# A nanobody against an allophanate hydrolase C-terminal domain-containing protein

The target is an allophanate hydrolase C-terminal domain-containing protein from Pseudonocardiaceae, possibly a single domain of it. All structures and binding outcomes here are computed predictions, not measurements. Residues are numbered sequentially along each chain, not by an antibody scheme.

Target sequence: MTLMFFNGGAMRGEPLHHLLEGAPFVAEAKTAPKYRFYAVGDQCPALYPVSHGGAAVIGEVYDVSLDDLRDKVLPSEPHELELGVVELADGSSAFAMLLRRPYTSHVALRDITDVGDWRAYKASA

Starting nanobody: QVQLQESGGGLVQAGGSLRLSCAASGNIPSDSPMGWYRQAPGKEREFVAAILRGDITHYADSVKGRFTISRDNAKNTVYLQMNSLKPEDTAVYYCASLWGAYWGQGTQVTVSS

Predicted complex (target, then binder):
């Protein structure tokens, strides 16, 4: 199993969900309360790990093959994000896209950590 | 805001070809993922093709080998070349900007036998 946590456009009902065609859905999940959550240019979400002042972020976990990660998921992500590992609320680990450190000050970020849910944020916008 | 406008739909006989265009206006990043979807009457909207960063492409199995997605970043336009059309391809075709979930209004494609 190669578990990946999705918190944006690849979730069920979102436009990029087709990238997960054939990848088993594992669970609805939350991260551990260790992350800030941003809207990057109001186009896509991003997680950023912090040592304090973080929250849990809502998402979905899928079993994604390494071939699909390389050929489908990574090419669909913006330059501001990179592949990393997150801690889930149950203490397990999963792959996830994280905001790259150089972009924390160079991108029009909107901190949406208090919402913690990309679909809820888009519905309120 | 982002606006997407599809064109190039119409009526064509089975075995024929059409080329759809999607002109984008507004603030869309030049390498953002774009896609084509279609919806036949009484059915749910289904994925057709996507073009991702670095011009990596993906296709639904039902259109592989017959349809080609491409883009011209200078014109801010995405294309869907549809060859060897079948009656089953009849649908309203929608263009989408996948990062912001922006959708066009659709263009009708009708394939007659």
């Amino acid at each position: 199993m190669t578990l990946m946590f999705f918190n944006g456009g690849a979730m069920r009902g979102e436009p990029l969900h087709h990238l997960l065609e054939g990848a088993p859905f594992v669970a609805e999940a939350k991260t551990a309360p260790k992350y800030r959550f941003y809207a990057v240019g109001d186009q896509c979400p991003a997680l950023y790990p912090v040592s304090h002042g973080g929250a849990a972020v809502i998402g979905e976990v899928y079993d994604v093959s390494l071939d699909d990660l390389r050929d489908k998921v990574l090419p669909s992500e913006p330059h501001e994000l990179e592949l990393g590992v997150v801690e889930l609320a149950d203490g397990s680990s999963a792959f996830a896209m994280l905001l790259r450190r150089p972009y924390t000050s160079h991108v029009a970020l909107r901190d949406i950590t208090d919402v913690g849910d990309w679909r809820a944020y888009k519905a309120s916008a | 805001q982002v606006q997407l406008q599809e064109s190039g739909g119409g009526l064509v006989q089975a075995g024929g070809s059409l080329r759809l265009s999607c002109a984008a206006s507004g603030n869309i990043p030049s390498d953002s993922p774009m896609g084509w979807y279609r919806q036949a009457p009484g059915k749910e909207r289904e994925f057709v093709a996507a073009i991702l960063r670095g011009d990596i492409t993906h296709y639904a199995d039902s259109v592989k080998g017959r349809f080609t997605i491409s883009r011209d970043n200078a014109k801010n336009t995405v294309y869907l070349q549809m060859n060897s059309l079948k009656p089953e391809d009849t649908a309203v075709y929608y263009c989408a900007s996948l990062w912001g979930a922006y959708w066009g209004q659709g263009t009708q494609v009708t394939v007659s036998s």

The starting design spans two stretches of the target. At the first, binder Tyr37 hydrogen-bonds to target His18 and the Pro15 backbone, with binder Phe47, Leu98 and Ala101 resting alongside. At the second, CDR2 residues Leu52, Arg53 and Ile56 gather around target Pro75, while binder His58 reaches target Asp71 and Lys72. CDR3 residue Trp99 lies against target Gln43, Glu77 and Pro78.

## Mutant 1

Ser97→Tyr/Gly100→Thr, both in CDR3, gives a better predicted binder than the start. Ser97 had no stable contact, and Gly100 only grazed the target. Now Tyr97 hydrogen-bonds to target Gln43 and both new side chains lie against it, although binder Trp99 loses target Glu77. Enclosing the glutamine plausibly helps, but neither edit can take sole credit. Both carry forward.

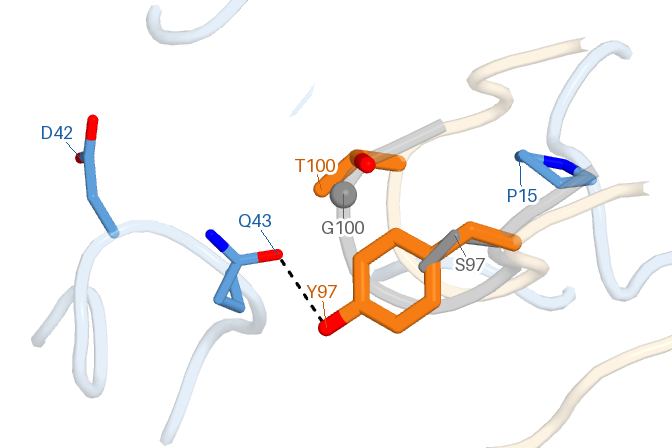
Ser97→Tyr/Gly100→Thr near target Pro15, Asp42 and Gln43, with old side chains gray, new ones orange and target residues blue. In every panel, a dashed line is a polar contact in that particular model; the description keeps to bonds found in a majority of the models.

## Mutant 2

Arg53→Tyr in CDR2 underperforms the best design so far by a wide margin in silico. Arg53 hydrogen-bonds to the backbone of target Leu74 and Glu77, and its main chain bonds to target Pro75. Tyrosine lacks arginine's flexible reach and multiple donors, which may explain why no reliable placement emerges. Arg53 stays.

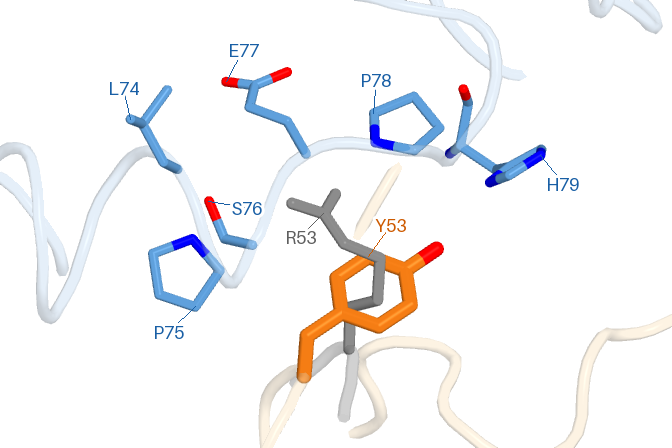
Arg53→Tyr beside target residues Leu74 through His79.

## Mutant 3

His58→Gln, also in CDR2, is inferior by the score. The histidine bonds to the backbone of target Asp71 and rests against Lys72. Glutamine can donate a hydrogen bond too, but the mutant's pose is uncertain, so a flat ring may matter here. The edit is dropped.

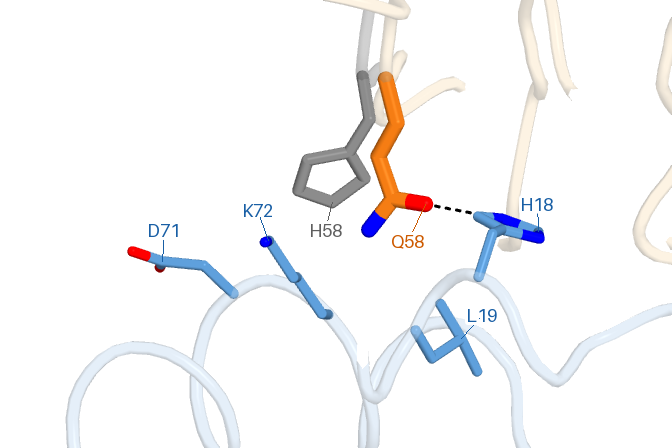
His58→Gln with target His18, Leu19, Asp71 and Lys72.

## Mutant 4

Trp99→Tyr/Thr100→Arg makes a poorer predicted binder and is set aside. Trp99 bonded to the backbone of target Ser76 and covered Pro78, while Thr100 touched target Gln43. Either the smaller ring or the long, charged neighbor could be responsible, and the complex is too uncertain to tell.

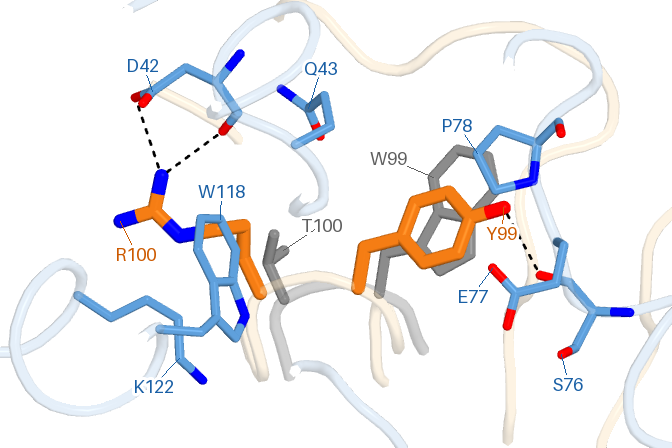
Trp99→Tyr/Thr100→Arg near target Gln43, Ser76, Glu77 and Pro78.

## Mutant 5

Thr100→Ala/Ala101→Asp underperforms in silico. The pair trims the side chain touching target Gln43 and puts a charge where a methyl group met target Pro15. No dependable binding mode results, and neither edit is kept.

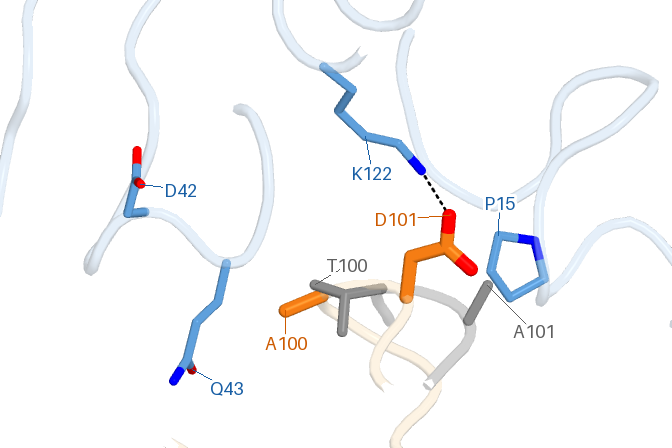
Thr100→Ala/Ala101→Asp with target Pro15, Asp42, Gln43 and Lys122.

## Mutant 6

Ala101→Asp alone is also a poorer predicted binder than the best design so far. Its pose is unresolved, but a carboxylate probably suits the nonpolar ring of target Pro15 less well than alanine does. This edit could account for the previous result without any harm from Thr100→Ala. Ala101 stays.

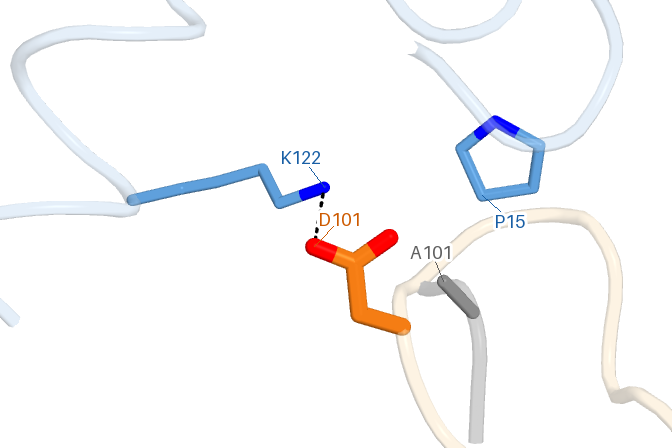
Ala101→Asp with target Pro15 and Lys122.

## Mutant 7

By the score, Tyr97→Trp/Thr100→Asn is inferior. Both original residues contact target Gln43. Tryptophan trades the tyrosine hydroxyl for bulk, and asparagine lacks threonine's methyl group. Either could spoil the fit, though the mutant settles into no trustworthy pose. Both are discarded.

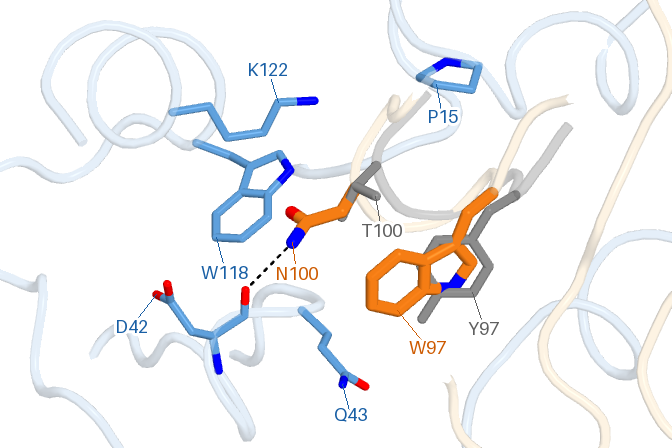
Tyr97→Trp/Thr100→Asn near target Pro15, Asp42 and Gln43.

## Mutant 8

Pro29→Leu in CDR1 outperforms the best design so far in silico. The proline made no lasting contact, whereas leucine reaches target Gln43, and binder Pro33 now meets target Leu16. A longer nonpolar side chain and a freer backbone may both help the loop settle onto the target. Leu29 is kept.

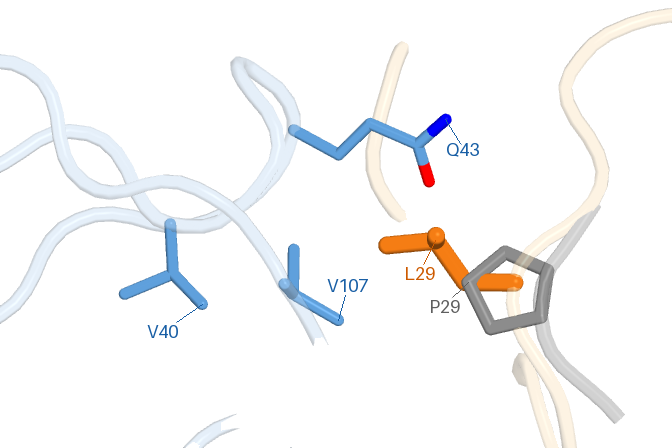
Pro29→Leu with target Val40, Gln43 and Val107.

## Mutant 9

Leu98→Phe in CDR3 is superior by the score. Phenylalanine retains leucine's contacts with target Pro15 and Leu16 and extends to His18. The broader ring seems to cover this largely nonpolar patch more fully, and it carries forward.

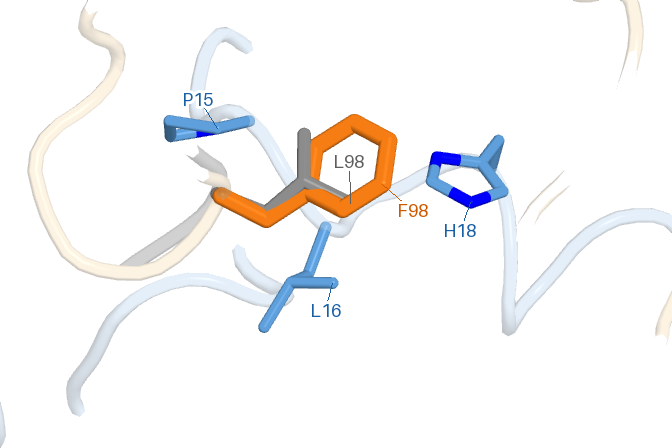
Leu98→Phe with target Pro15, Leu16 and His18.

## Mutant 10

His58→Asn/Thr100→His yields a far poorer predicted binder. It replaces the ring lying against target Asp71 and Lys72 with a short amide, and puts a bulkier residue beside target Gln43. With no credible pose, the cost cannot be divided between the edits. Neither is retained.

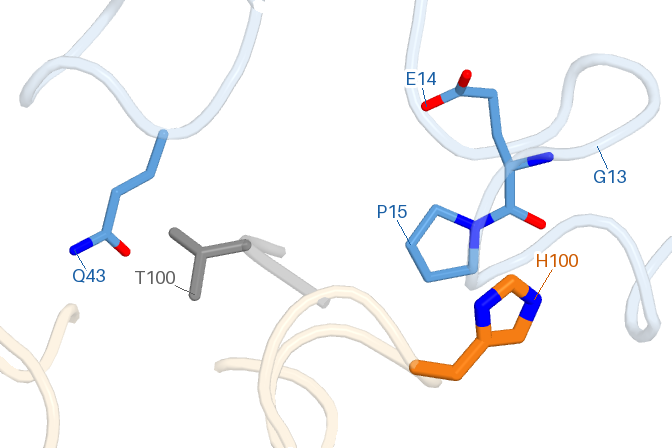
Thr100→His, laid onto the earlier design's pose, near target Gly13, Glu14, Pro15 and Gln43.

## Mutant 11

Leu29→Ser/His58→Tyr underperforms heavily in silico and is dropped. Serine gives up leucine's contacts with target Gln43 and Val107. Tyr58 keeps target Lys72 but leaves Asp71, bonding to the backbone of target His18 and touching Leu19. Meanwhile, binder Tyr37 loses its bond to His18 and binder Phe98 its contact there. Either disturbance could matter.

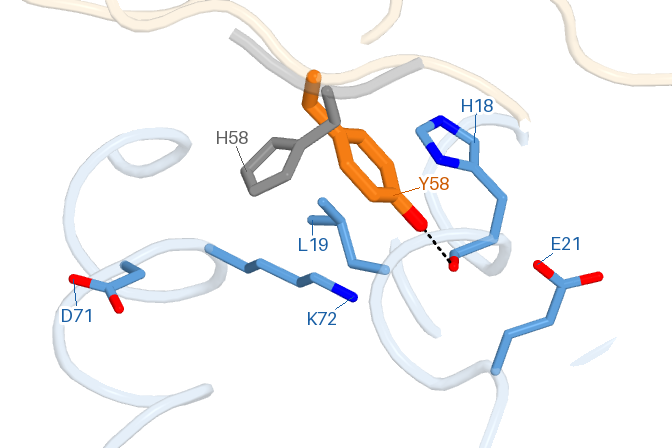
His58→Tyr with target His18, Leu19, Glu21, Asp71 and Lys72.

## Mutant 12

Ala50→Gln/Phe98→Tyr is markedly inferior by the score, although both new side chains hydrogen-bond to target His18, which CDR2 residue Ala50 only brushed. Position 98 loses target Pro15, and binder Asp31, Pro33 and His58 lose their links to target His79, Leu16 and Asp71, respectively. Crowding polar groups around His18 may shift the whole binder. Both edits are dropped.

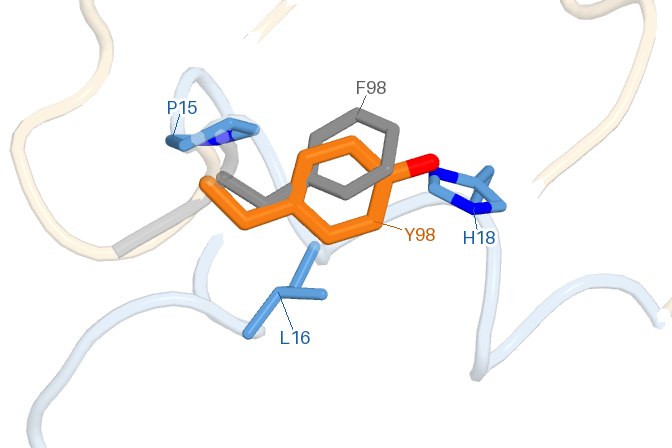
Phe98→Tyr with target Pro15, Leu16 and His18.

## Mutant 13

Asp31→Gly/Ala101→Gly, in CDR1 and CDR3, is a better predicted binder. The contacts do not explain this. Position 31 gives up its hydrogen bond and contact with target His79, Gly101 only skims target Pro15, and binder Tyr37 loses its bond to target His18. Added loop flexibility is one possibility. Both glycines carry forward.

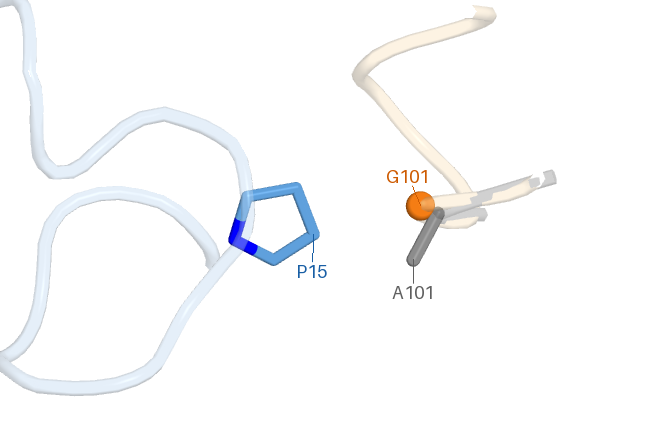
Ala101→Gly beside target Pro15.

## Mutant 14

Pro33→Met/Tyr97→Glu badly underperforms the best design so far in silico. A flexible chain replaces the rigid CDR1 ring touching target Leu16, and an acid replaces the aromatic partner of target Gln43. The binder can no longer be placed reliably, so the cause stays open. Neither edit is kept.

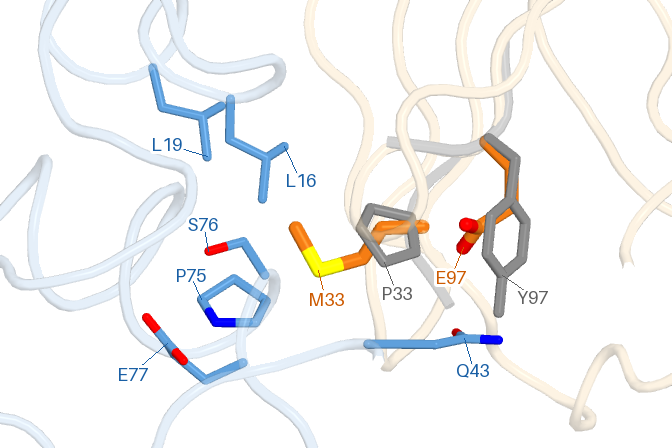
Pro33→Met/Tyr97→Glu, laid onto the earlier design's pose, near target Leu16, Leu19, Gln43 and Ser76.

## Mutant 15

His58→Tyr alone is about level by the score. Tyrosine keeps target Lys72 and exchanges Asp71 for a hydrogen bond to target His18 and contact with Leu19. Unlike the amides tried here, it preserves an aromatic ring. This points to Leu29→Ser as the likelier liability in mutant 11, though the background has since changed. His58 stays.

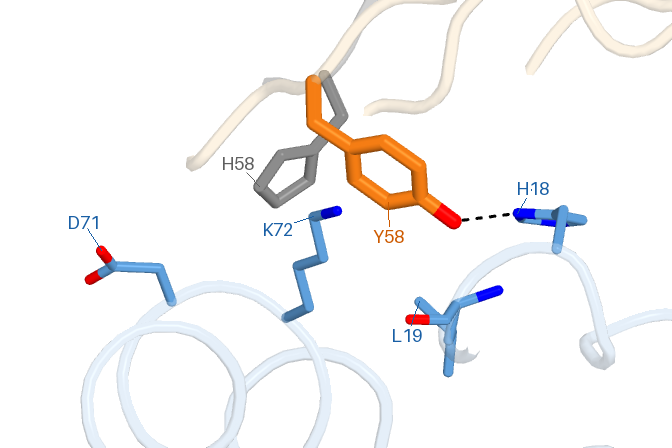
His58→Tyr with target His18, Leu19, Asp71 and Lys72.

## Mutant 16

With Leu29→Phe/Thr100→Pro, the design becomes a much poorer predicted binder. Both original residues sit against target Gln43. Phenylalanine may be too bulky there, or proline may distort CDR3, but the pose is too doubtful to say. The pair is discarded.

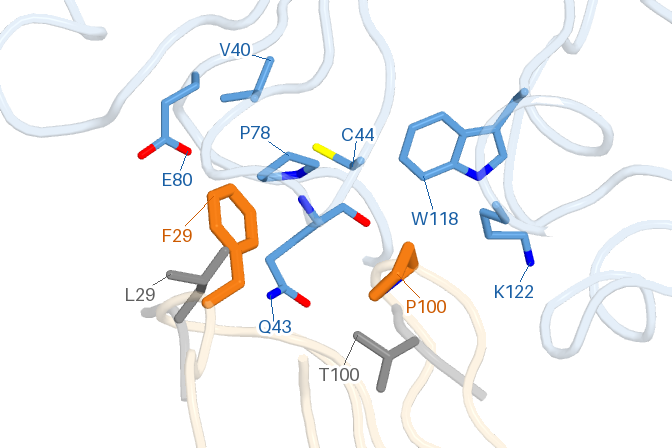
Leu29→Phe/Thr100→Pro near target Val40, Gln43, Cys44 and Pro78.

## Mutant 17

Ala50→Arg/Trp99→Asn is far inferior by the score and is not kept. Trp99 covered target Cys44, Glu77 and Pro78 and bonded to the Ser76 backbone, whereas asparagine hardly reaches the target. Arg50 bonds to target His18 and touches Leu19, but binder Tyr37, Phe47 and His58 lose their links to target Pro15, His18 and Asp71, respectively. Both the missing indole and crowding by arginine are plausible causes.

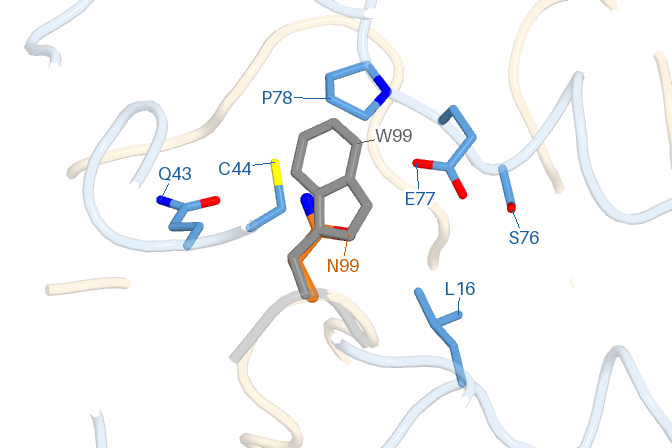
Trp99→Asn near target Gln43, Cys44, Ser76, Glu77 and Pro78.

## Mutant 18

In silico, Arg53→Glu/Thr100→Val underperforms by a large margin. Glu53 keeps the main-chain bond to target Pro75 and gains one to His79, but its carboxylate cannot donate to the backbone of target Leu74 and Glu77. Val100 still touches target Gln43, so arginine's loss is the likelier cause, in line with mutant 2. Both edits are dropped.

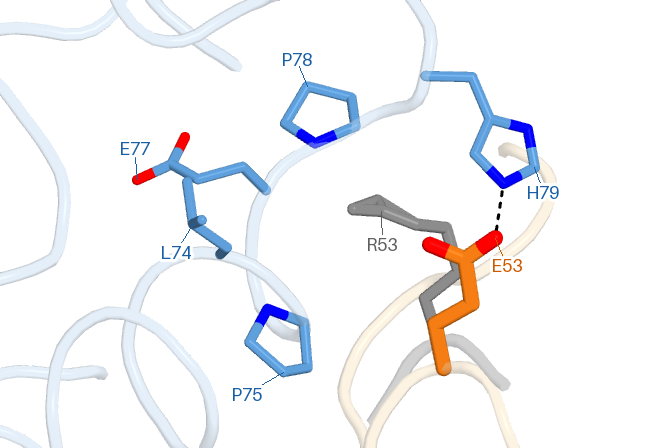
Arg53→Glu with target Leu74, Pro75, Glu77, Pro78 and His79.

## Mutant 19

Tyr97→Phe gives a far poorer predicted binder. Without the hydroxyl, the hydrogen bond to target Gln43 disappears and the ring scarcely meets it. Binder Leu29 and Trp99 make new links to Gln43, while binder His58 loses some contact with target Asp71. The hydroxyl appears to hold the ring in place, and Tyr97 stays.

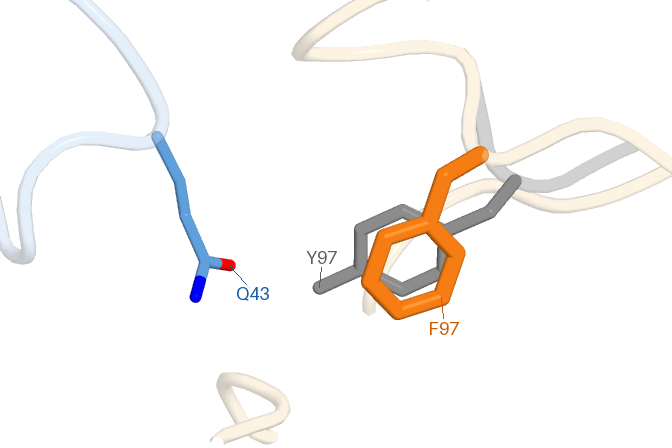
Tyr97→Phe beside target Gln43.

## The final design

The best design overall is mutant 13, which carries Pro29→Leu/Asp31→Gly/Ser97→Tyr/Leu98→Phe/Gly100→Thr/Ala101→Gly. It is a far better predicted binder than the start, with a confidently modelled interface.

Final nanobody: QVQLQESGGGLVQAGGSLRLSCAASGNILSGSPMGWYRQAPGKEREFVAAILRGDITHYADSVKGRFTISRDNAKNTVYLQMNSLKPEDTAVYYCAYFWTGYWGQGTQVTVSS

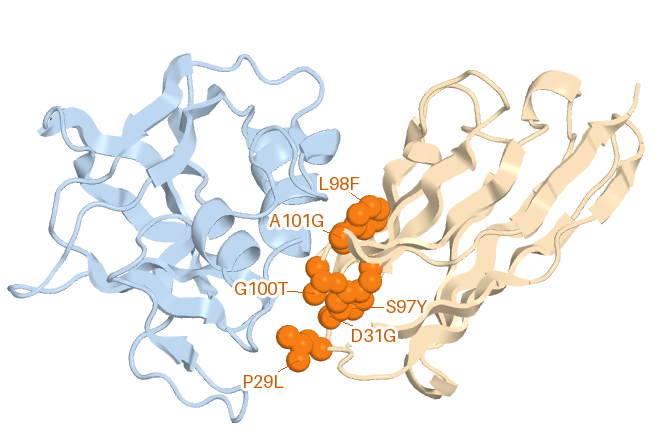
The whole final complex, with the target pale blue, the binder pale orange and side chains that differ from the start as orange spheres.

## What this target wants

The predictions favor surrounding target Gln43. Binder Tyr97 supplies a ring and a hydroxyl, Leu29 adds nonpolar contact, and the Asn27 backbone adds a hydrogen bond. Thr100 lies there too, though it was never changed alone.

Along target Asp71 to Pro78, they favor hydrogen bonds to the backbone, from binder Arg53, His58 and Trp99. Position 53 seems to need a long donor and position 58 an aromatic ring, either histidine or tyrosine. The broad indole at 99 covers target Pro78, while binder Leu52 and Ile56 flank target Pro75.

At target Pro15, Leu16 and His18, they favor nonpolar cover from binder Phe98, supported by Pro33 and Phe47, with Tyr37 bonding to the Pro15 backbone and a small, uncharged residue at 101.

The predictions disfavor removing the hydroxyl at binder position 97, tyrosine at 53, glutamine at 58 and aspartate at 101. Long polar residues at 50 and smaller residues at 99 also fare poorly, though only in paired edits. Extra hydrogen bonds to target His18 bring no predicted gain in any mutant that adds them.